# A helical minibinder against a bacterial rhodanese domain

The target is a rhodanese domain-containing protein from Pseudomonadota, possibly represented here by a single domain.

Target sequence: MTQNQDPAVHEISVDEFDEFIENHETLVILDVREPAEHAAAHIPRSVNVPLDLLAAAATAGTPTTNPALAGAREKTIVIYCADGSTSRKAVALLQARGFERVYCLAGGLAHWRAAGQAVIAEDA

Starting minibinder, 76 residues: SAREELIERLKEFALRELRRRGRLRLLEELPESVQRDLLTRVARFMIRKGAGDPEVRRRSMEMLERMIERAHARAQ

Predicted complex (target, then binder):
């Protein structure tokens, strides 16, 4: 069975993500790492929803619904983790719940930082 | 303005590069509003990153080709 959801199509580079931000699209940036990692350093404007809580956070109309996801099924969402290794699972998770424009950042926060992009960090 | 003129010249550059790479028809198959949007976005990206740098131009064209691919995938 061939799916139209090739991981390469949903994986975006640092340049592409940088352009998404500057294009002023309505954009939801999700950090699926643990809260301590987010607090230590994260991409500006990102919302932290740990991967193991994402399904509950994305389910509409419940006490666990995350406000950032509650109207975002038609918004562009970019998901990142530390090194890109787990973000594909998060993309699939949201797609299963009706989110249409979901991407993950290739190489995660590590590549974003290596490219000299802006980060909010405790010791910055 | 000078910025608007540079944007238009960079759009023309991008079109010539897509033609050279055999990718121009893929862009032209998209709705005209989408074509204009993608060309404007890549031109703005080049200006912000340094349009005079050949490496920036190369990366920008790679980005544009991926944007075109995604636009086609979304049309289905």
């Amino acid at each position: 069975m061939t799916q139209n959801q090739d991981p390469a199509v949903h994986e975006i580079s640092v340049d592409e993500f940088d352009e998404f931000i500057e294009n002023h699209e309505t954009l939801v940036i999700l950090d699926v790492r643990e809260p301590a990692e987010h607090a230590a350093a994260h991409i500006p404007r990102s919302v932290n929803v740990p991967l193991d809580l994402l399904a509950a956070a994305a389910t509409a109309g419940t006490p666990t619904t995350n406000p950032a996801l509650a109207g975002a099924r038609e918004k562009t969402i970019v998901i990142y983790c530390a090194d890109g290794s787990t973000s594909r699972k998060a993309v699939a998770l949201l797609q299963a719940r009706g989110f249409e424009r979901v991407y993950c950042l290739a190489g995660g926060l590590a590549h974003w930082r290596a490219a000299g992009q802006a980060v909010i960090a405790e010791d910055a | 303005s000078a910025r608007e003129e540079l944007i238009e010249r960079l759009k023309e550059f991008a079109l010539r590069e897509l033609r050279r790479r055999g990718r121009l028809r893929l862009l032209e198959e998209l709705p005209e509003s989408v074509q204009r949007d993608l060309l404007t976005r890549v031109a703005r990206f080049m200006i912000r990153k340094g349009a005079g740098d050949p490496e920036v131009r190369r990366r920008s064209m790679e980005m544009l080709e991926r944007m075109i691919e995604r636009a086609h995938a979304r049309a289905q």

The site centres on an acidic target helix bearing Asp15, Glu16, Asp18, Glu19 and Glu22, with Val9 and Tyr103 nearby. The binder faces it with helices 3 and 4. All structures and binding effects described here come from computation rather than experiment.

Substitutions are always in the binder. Each candidate is compared with the working design, the best so far, which is initially the starting sequence.

## R48V and R70N

Binder Arg48 forms a salt bridge with target Asp18 and lies against Glu22; Arg70 pairs with target Glu16 and touches Val9 and Tyr103. Predicted affinity decreases sharply, and no reliable pose emerges. Short, neutral replacements probably leave these carboxylates without partners.

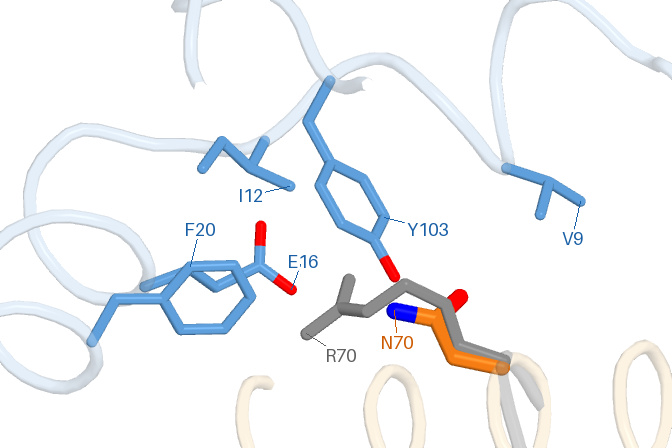
R70N overlaid on the earlier pose near target Val9, Glu16 and Tyr103, with the old side chain gray, the new orange and target residues blue. Here and below, any dashes link polar atoms that lie close in one sampled model; the text follows the consensus of the predictions, so the two can differ.

## S33Y, F45R and M63L

Ser33 has no steady target contact, Phe45 rests on target Asp15 and Glu19, and Met63 on Glu16 and Glu19. The candidate shows a large decrease in predicted affinity. Its placement is uncertain, and any of the substitutions could be responsible.

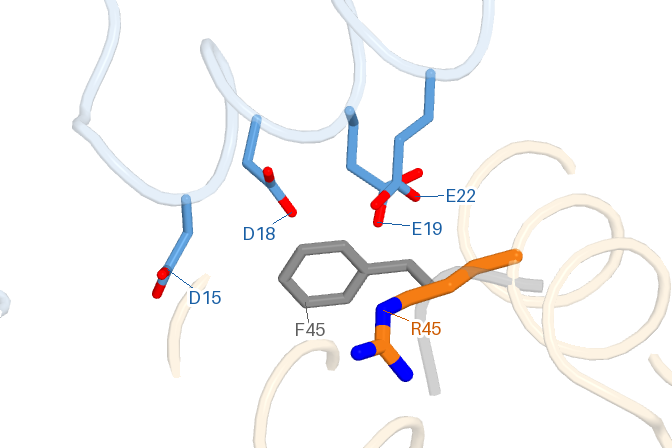
F45R near target Asp15, Asp18, Glu19 and Glu22.

## L27I and M63L

Leu27, in helix 2, makes no lasting target contact, while Met63 lies against target Glu16 and Glu19. Predicted affinity increases, and this becomes the working design.

Ile27 stays off the interface, Leu63 keeps methionine's contacts, and binder Glu69 now touches target Val9. Leucine's lower flexibility may help, though the credit cannot be divided. M63L alone is therefore unlikely to explain the previous loss.

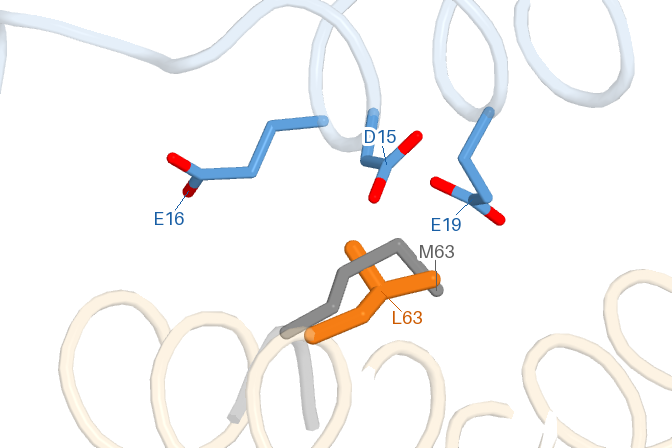
M63L beside target Asp15, Glu16 and Glu19.

## F45R, E69R and H72R

Arginines replace Phe45, which covers target Asp15 and Glu19; Glu69, which meets target Val9; and His72, which has no regular partner. Predicted affinity decreases steeply, leaving no dependable pose. Extra positive charge apparently does not suffice, even against an acidic surface.

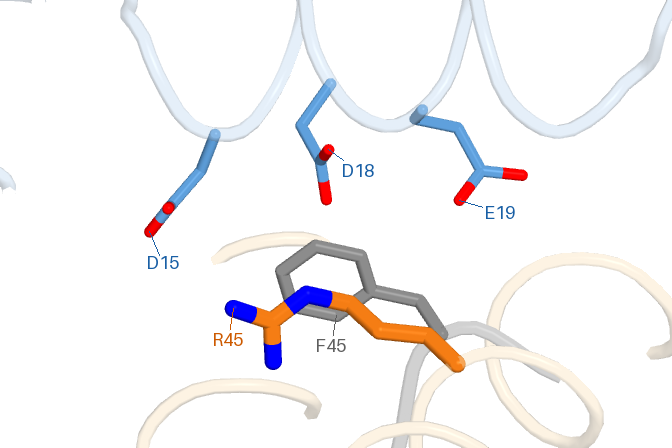
F45R with target Asp15, Asp18 and Glu19.

## F45R and A75R

Phe45 again gives up its place against target Asp15 and Glu19, while Ala75 lies outside the interface. A large decrease in predicted affinity follows, with no convincing complex. The lost ring is the likelier cause: its broad face can cover the methylene groups of acidic side chains, which flexible arginine may do poorly.

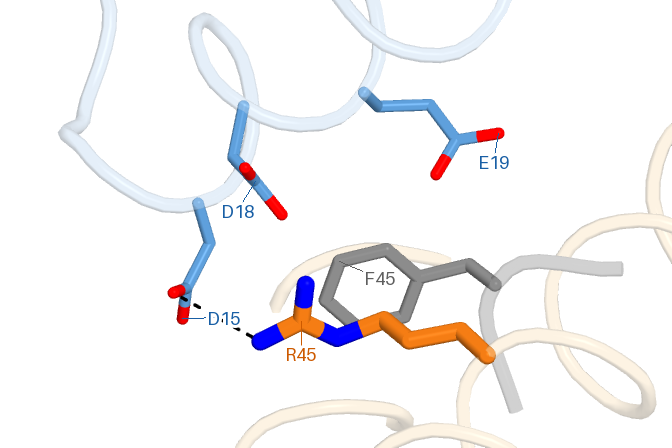
Position 45 in F45R, near target Asp15, Asp18 and Glu19.

## K49M and E69A

Lys49 pairs with target Asp18, and Glu69 touches target Val9. Predicted affinity decreases greatly, and the binder finds no clear position. Methionine keeps lysine's approximate length but not its charge, suggesting that the salt bridge matters, although shortening position 69 may contribute.

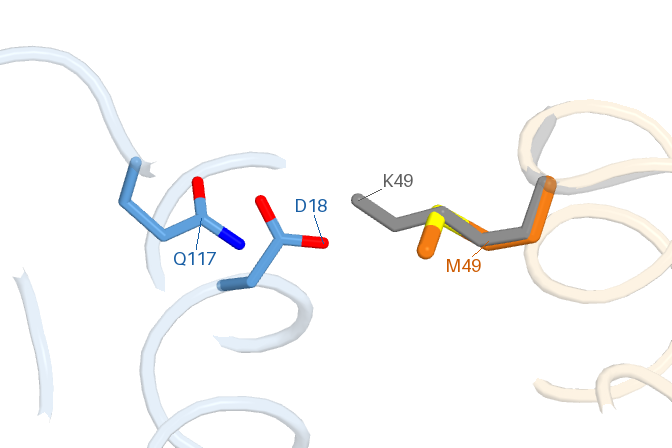
K49M overlaid on the earlier pose near target Asp18 and Gln117.

## S33E, F45R and E69R

Ser33 lacks a target partner; Phe45 contacts target Asp15 and Glu19, and Glu69 contacts Val9. Once more, predicted affinity decreases heavily and the pose is unresolved. The recurrence of F45R in different company strengthens the suspicion against it.

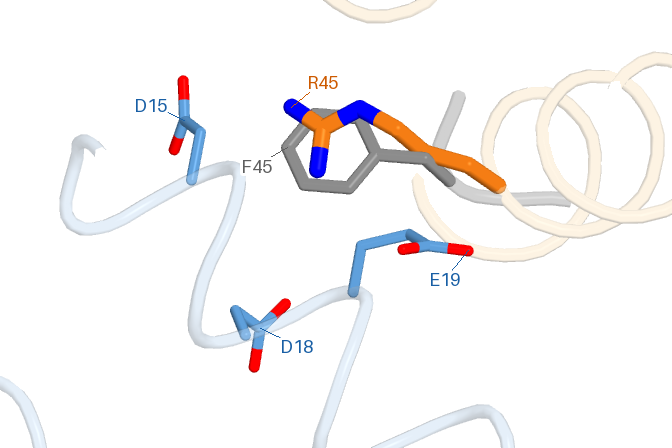
F45R alongside target Asp15, Asp18 and Glu19.

## L63K, R66P and E69Y

Leu63 rests on target Glu16 and Glu19, and Glu69 on Val9. Arg66 packs against and pairs with target Glu16, while hydrogen-bonding to the backbone of Ala8 and Glu11. The decrease in predicted affinity is large, with no trustworthy pose. Proline cannot supply arginine's bonds and probably distorts helix 4.

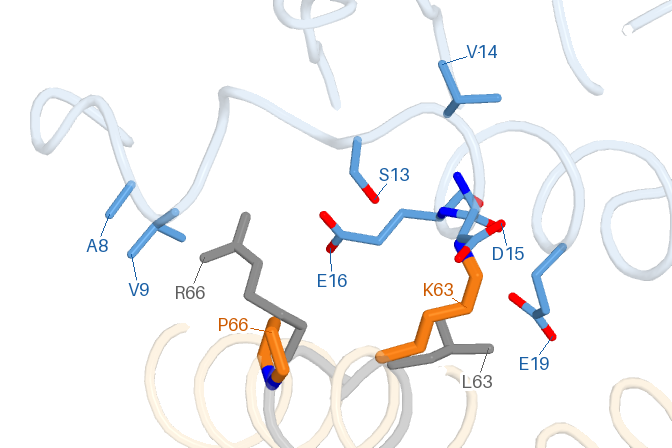
R66P and L63K overlaid on the earlier pose near target Ala8, Glu16 and Glu19.

## R59Y and M67L

Arg59 forms a salt bridge with target Asp15, whereas Met67 only grazes Glu19. Predicted affinity decreases markedly, and docking is uncertain. Tyrosine's lack of charge seems a likelier cause than the conservative change at position 67.

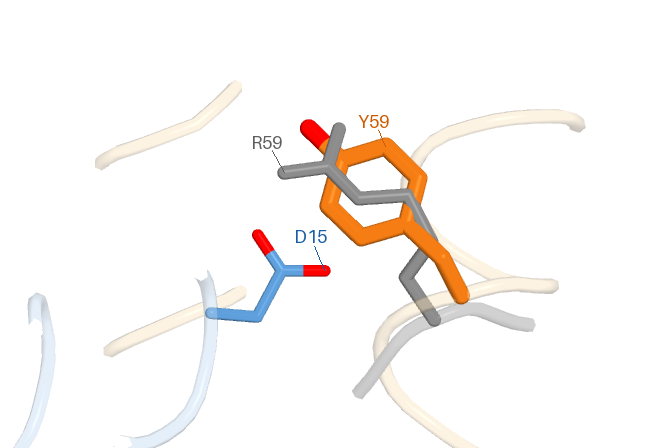
R59Y beside target Asp15.

## R59W and L63N

Arg59 is the partner of target Asp15, and Leu63 covers Glu16 and Glu19. This pair brings a steep decrease in predicted affinity and no settled pose. Tryptophan cannot form the salt bridge, and small, polar asparagine probably packs less well than leucine.

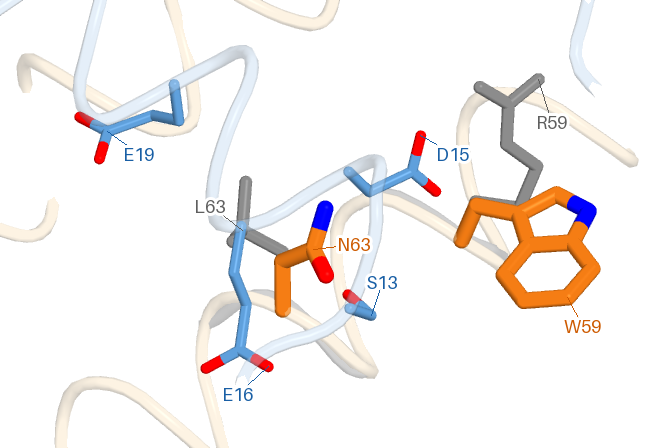
L63N and R59W overlaid on the earlier pose near target Asp15, Glu16 and Glu19.

## L63R, R66K and M67R

Leu63 contacts target Glu16 and Glu19, Arg66 holds Glu16 and the nearby backbone, and Met67 brushes Glu19. Predicted affinity decreases by a wide margin, without a credible pose. Nonpolar packing is probably lost, and lysine cannot reproduce the spread of hydrogen bonds from arginine's guanidinium group.

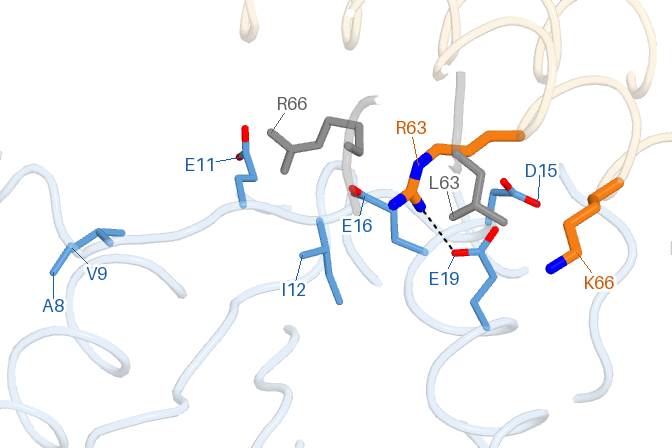
L63R and R66K near target Ala8, Glu11, Glu16 and Glu19.

## L6E, R25E and D37E

Binder Leu6, Arg25 and Asp37, in helices 1, 2 and 3 respectively, have no steady target contacts. Predicted affinity increases greatly, and all three glutamates pass into the working design.

Positions 6 and 25 remain off the interface. Binder Met67 now packs against target Glu19, while binder Glu37 approaches the like charge of target Glu25. These contacts hardly explain the gain; an effect on the binder's own fold is possible.

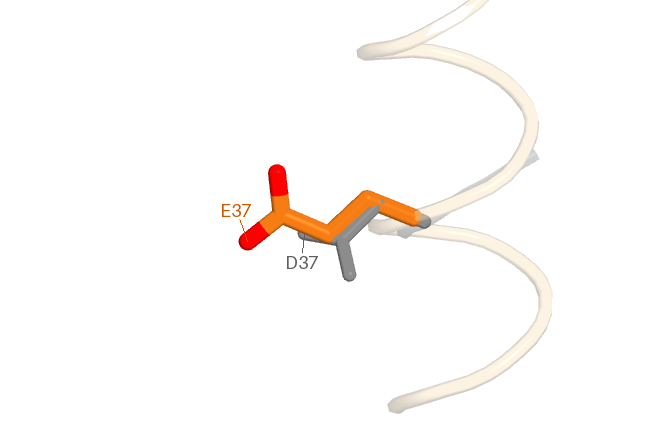
D37E, with no target residue close enough to be drawn.

## R48V, L63I and R66Q

Arg48 engages target Asp18 and Glu22, Leu63 touches Glu16 and Glu19, and Arg66 bonds to Glu16 and the target backbone. A sharp decrease in predicted affinity leaves the pose undefined. Removing charges at separate parts of the site probably outweighs the change in branching at position 63.

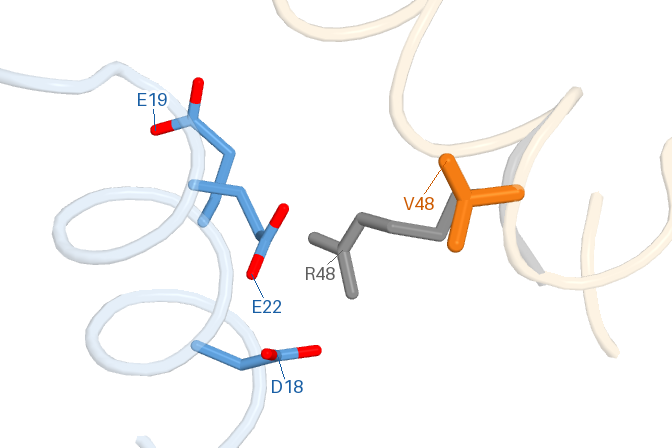
R48V overlaid on the earlier pose near target Asp18, Glu19 and Glu22.

## R48M, R59I and R66Q

These arginines pair with target Asp18, Asp15 and Glu16, respectively. Predicted affinity decreases drastically, and no binding mode is assured. Methionine and glutamine keep some reach, but length apparently cannot stand in for charge.

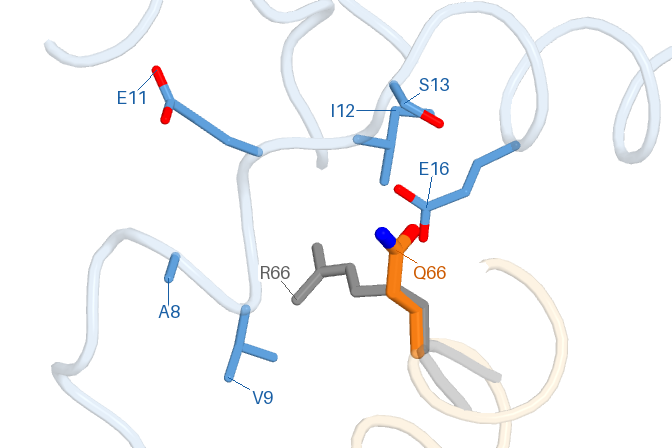
R66Q overlaid on the earlier pose near target Ala8, Glu11 and Glu16.

## F45W and R70W

Phe45 lies on target Asp15 and Glu19; Arg70 pairs with target Glu16 and now rests against Phe20 and Tyr103. The result is a large decrease in predicted affinity.

Trp45 keeps the packing and adds a hydrogen bond to target Asp18. Trp70 bonds to the backbone of target Val9 and touches Val9, Ile12, Glu16 and Phe20. However, its salt bridge is gone, and binder Met67 leaves target Glu19. The new contacts seemingly cannot repay those losses.

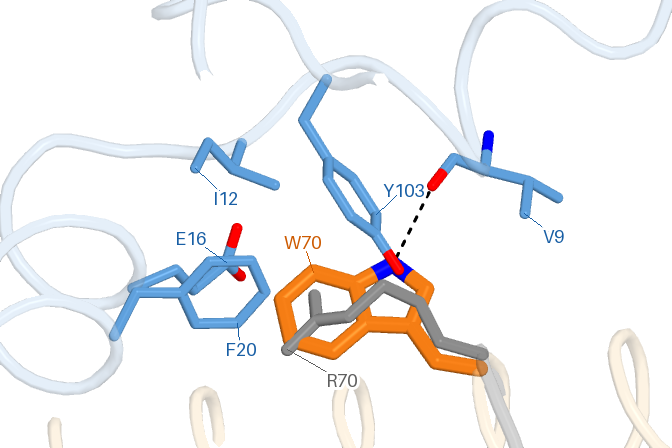
R70W among target Val9, Ile12, Glu16, Phe20 and Tyr103.

## R41K and E69P

Arg41 lies against target Glu19 and Asn23, forming a salt bridge with the former; Glu69 now only skims target Val9. Predicted affinity decreases strongly.

Lys41 merely touches target Glu19, and Pro69 has no steady contact. Binder Arg70 gains bonds to the backbone of target Val9 and Glu11, but Arg66 releases Ala8, and Leu63 and Met67 both leave Glu19. Proline may shift helix 4, compounding the lost salt bridge.

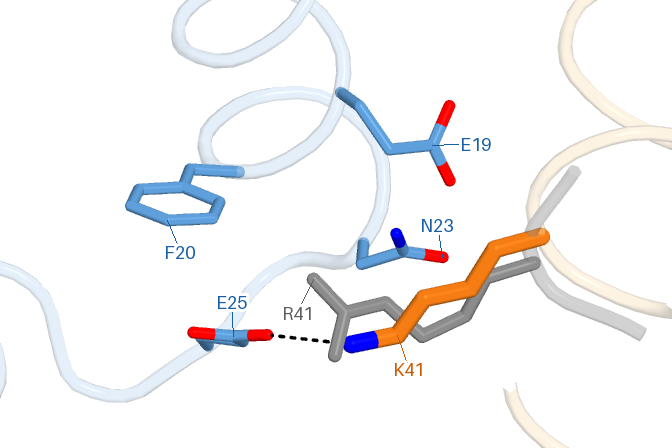
R41K near target Glu19, Phe20, Asn23 and Glu25.

## R66H, M67K and Q76H

Arg66 links target Glu16 with the backbone of Ala8 and Glu11, Met67 touches Glu19, and terminal Gln76 has no partner. Predicted affinity shows a large decrease.

His66 retains only packing against target Glu16, and His76 stays free. Lys67 adds a salt bridge to target Glu19, while binder Arg70 trades Phe20 for backbone bonds to Val9 and Glu11. These gains probably fall short of replacing the Arg66 network.

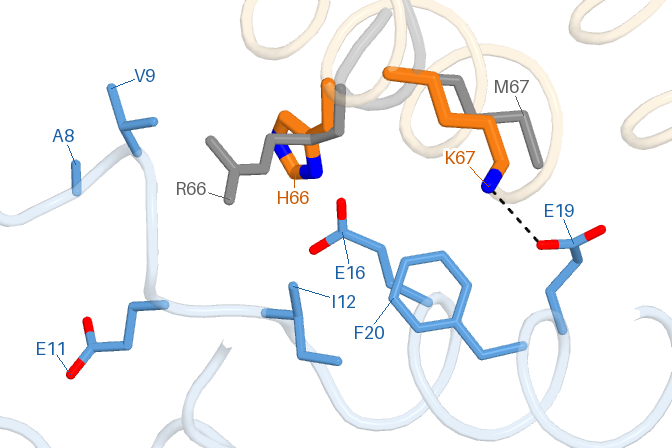
R66H and M67K near target Ala8, Glu11, Glu16 and Glu19.

## R41N, F45A and R70Y

Arg41 contacts target Glu19 and Asn23, Phe45 covers Asp15 and Glu19, and Arg70 meets Glu16, Phe20 and Tyr103. Predicted affinity decreases severely, with no reliable pose. Salt bridges and ring packing are removed together, and each loss plausibly contributes.

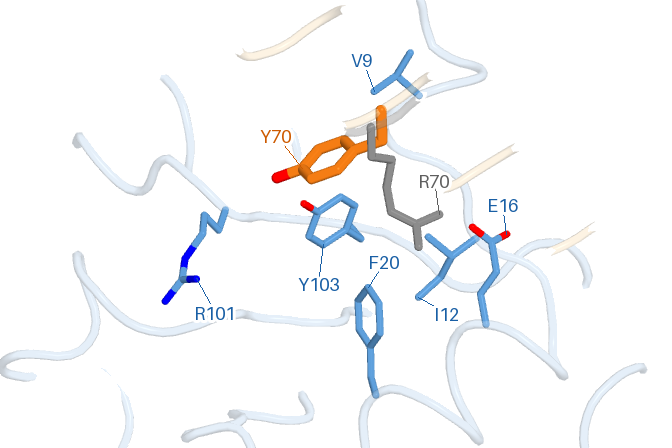
R70Y overlaid on the earlier pose near target Glu16, Phe20 and Tyr103.

## What the target asks of a binder

The best design carries L6E, R25E, L27I, D37E and M63L. Its predicted affinity is far above the starting design's, and its interface is modelled with confidence.

Final sequence: SAREEEIERLKEFALRELRRRGRLELIEELPESVQRELLTRVARFMIRKGAGDPEVRRRSMELLERMIERAHARAQ

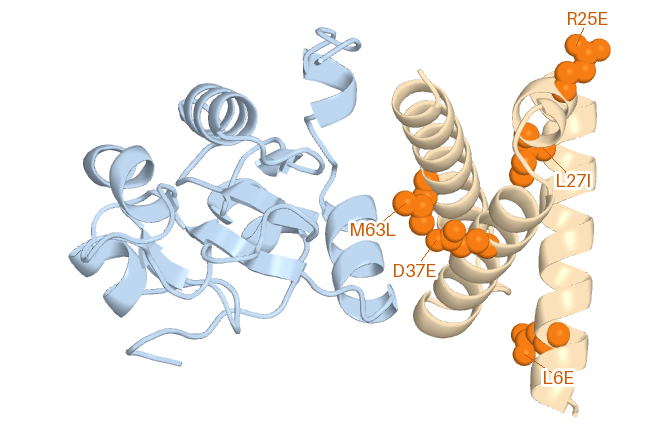
The final complex, with the target pale blue, the binder pale orange and side chains that differ from the start as orange spheres.

The predictions favor long, positive side chains matched to particular target carboxylates: Arg41 to Glu19, Arg48 and Lys49 to Asp18, Arg59 to Asp15, and Arg66 and Arg70 to Glu16. Arg66 also reaches the target backbone. Among these charges they favor nonpolar packing, with binder Phe45, Leu63 and Met67 gathered around target Glu19.

They disfavor neutralizing or shortening the basic residues, putting charges at the packing positions, and placing proline in helix 4. Because substitutions came in groups, these preferences are inferences. Both predicted gains leave the salt bridges and Phe45 intact, changing mainly residues with no steady target contact.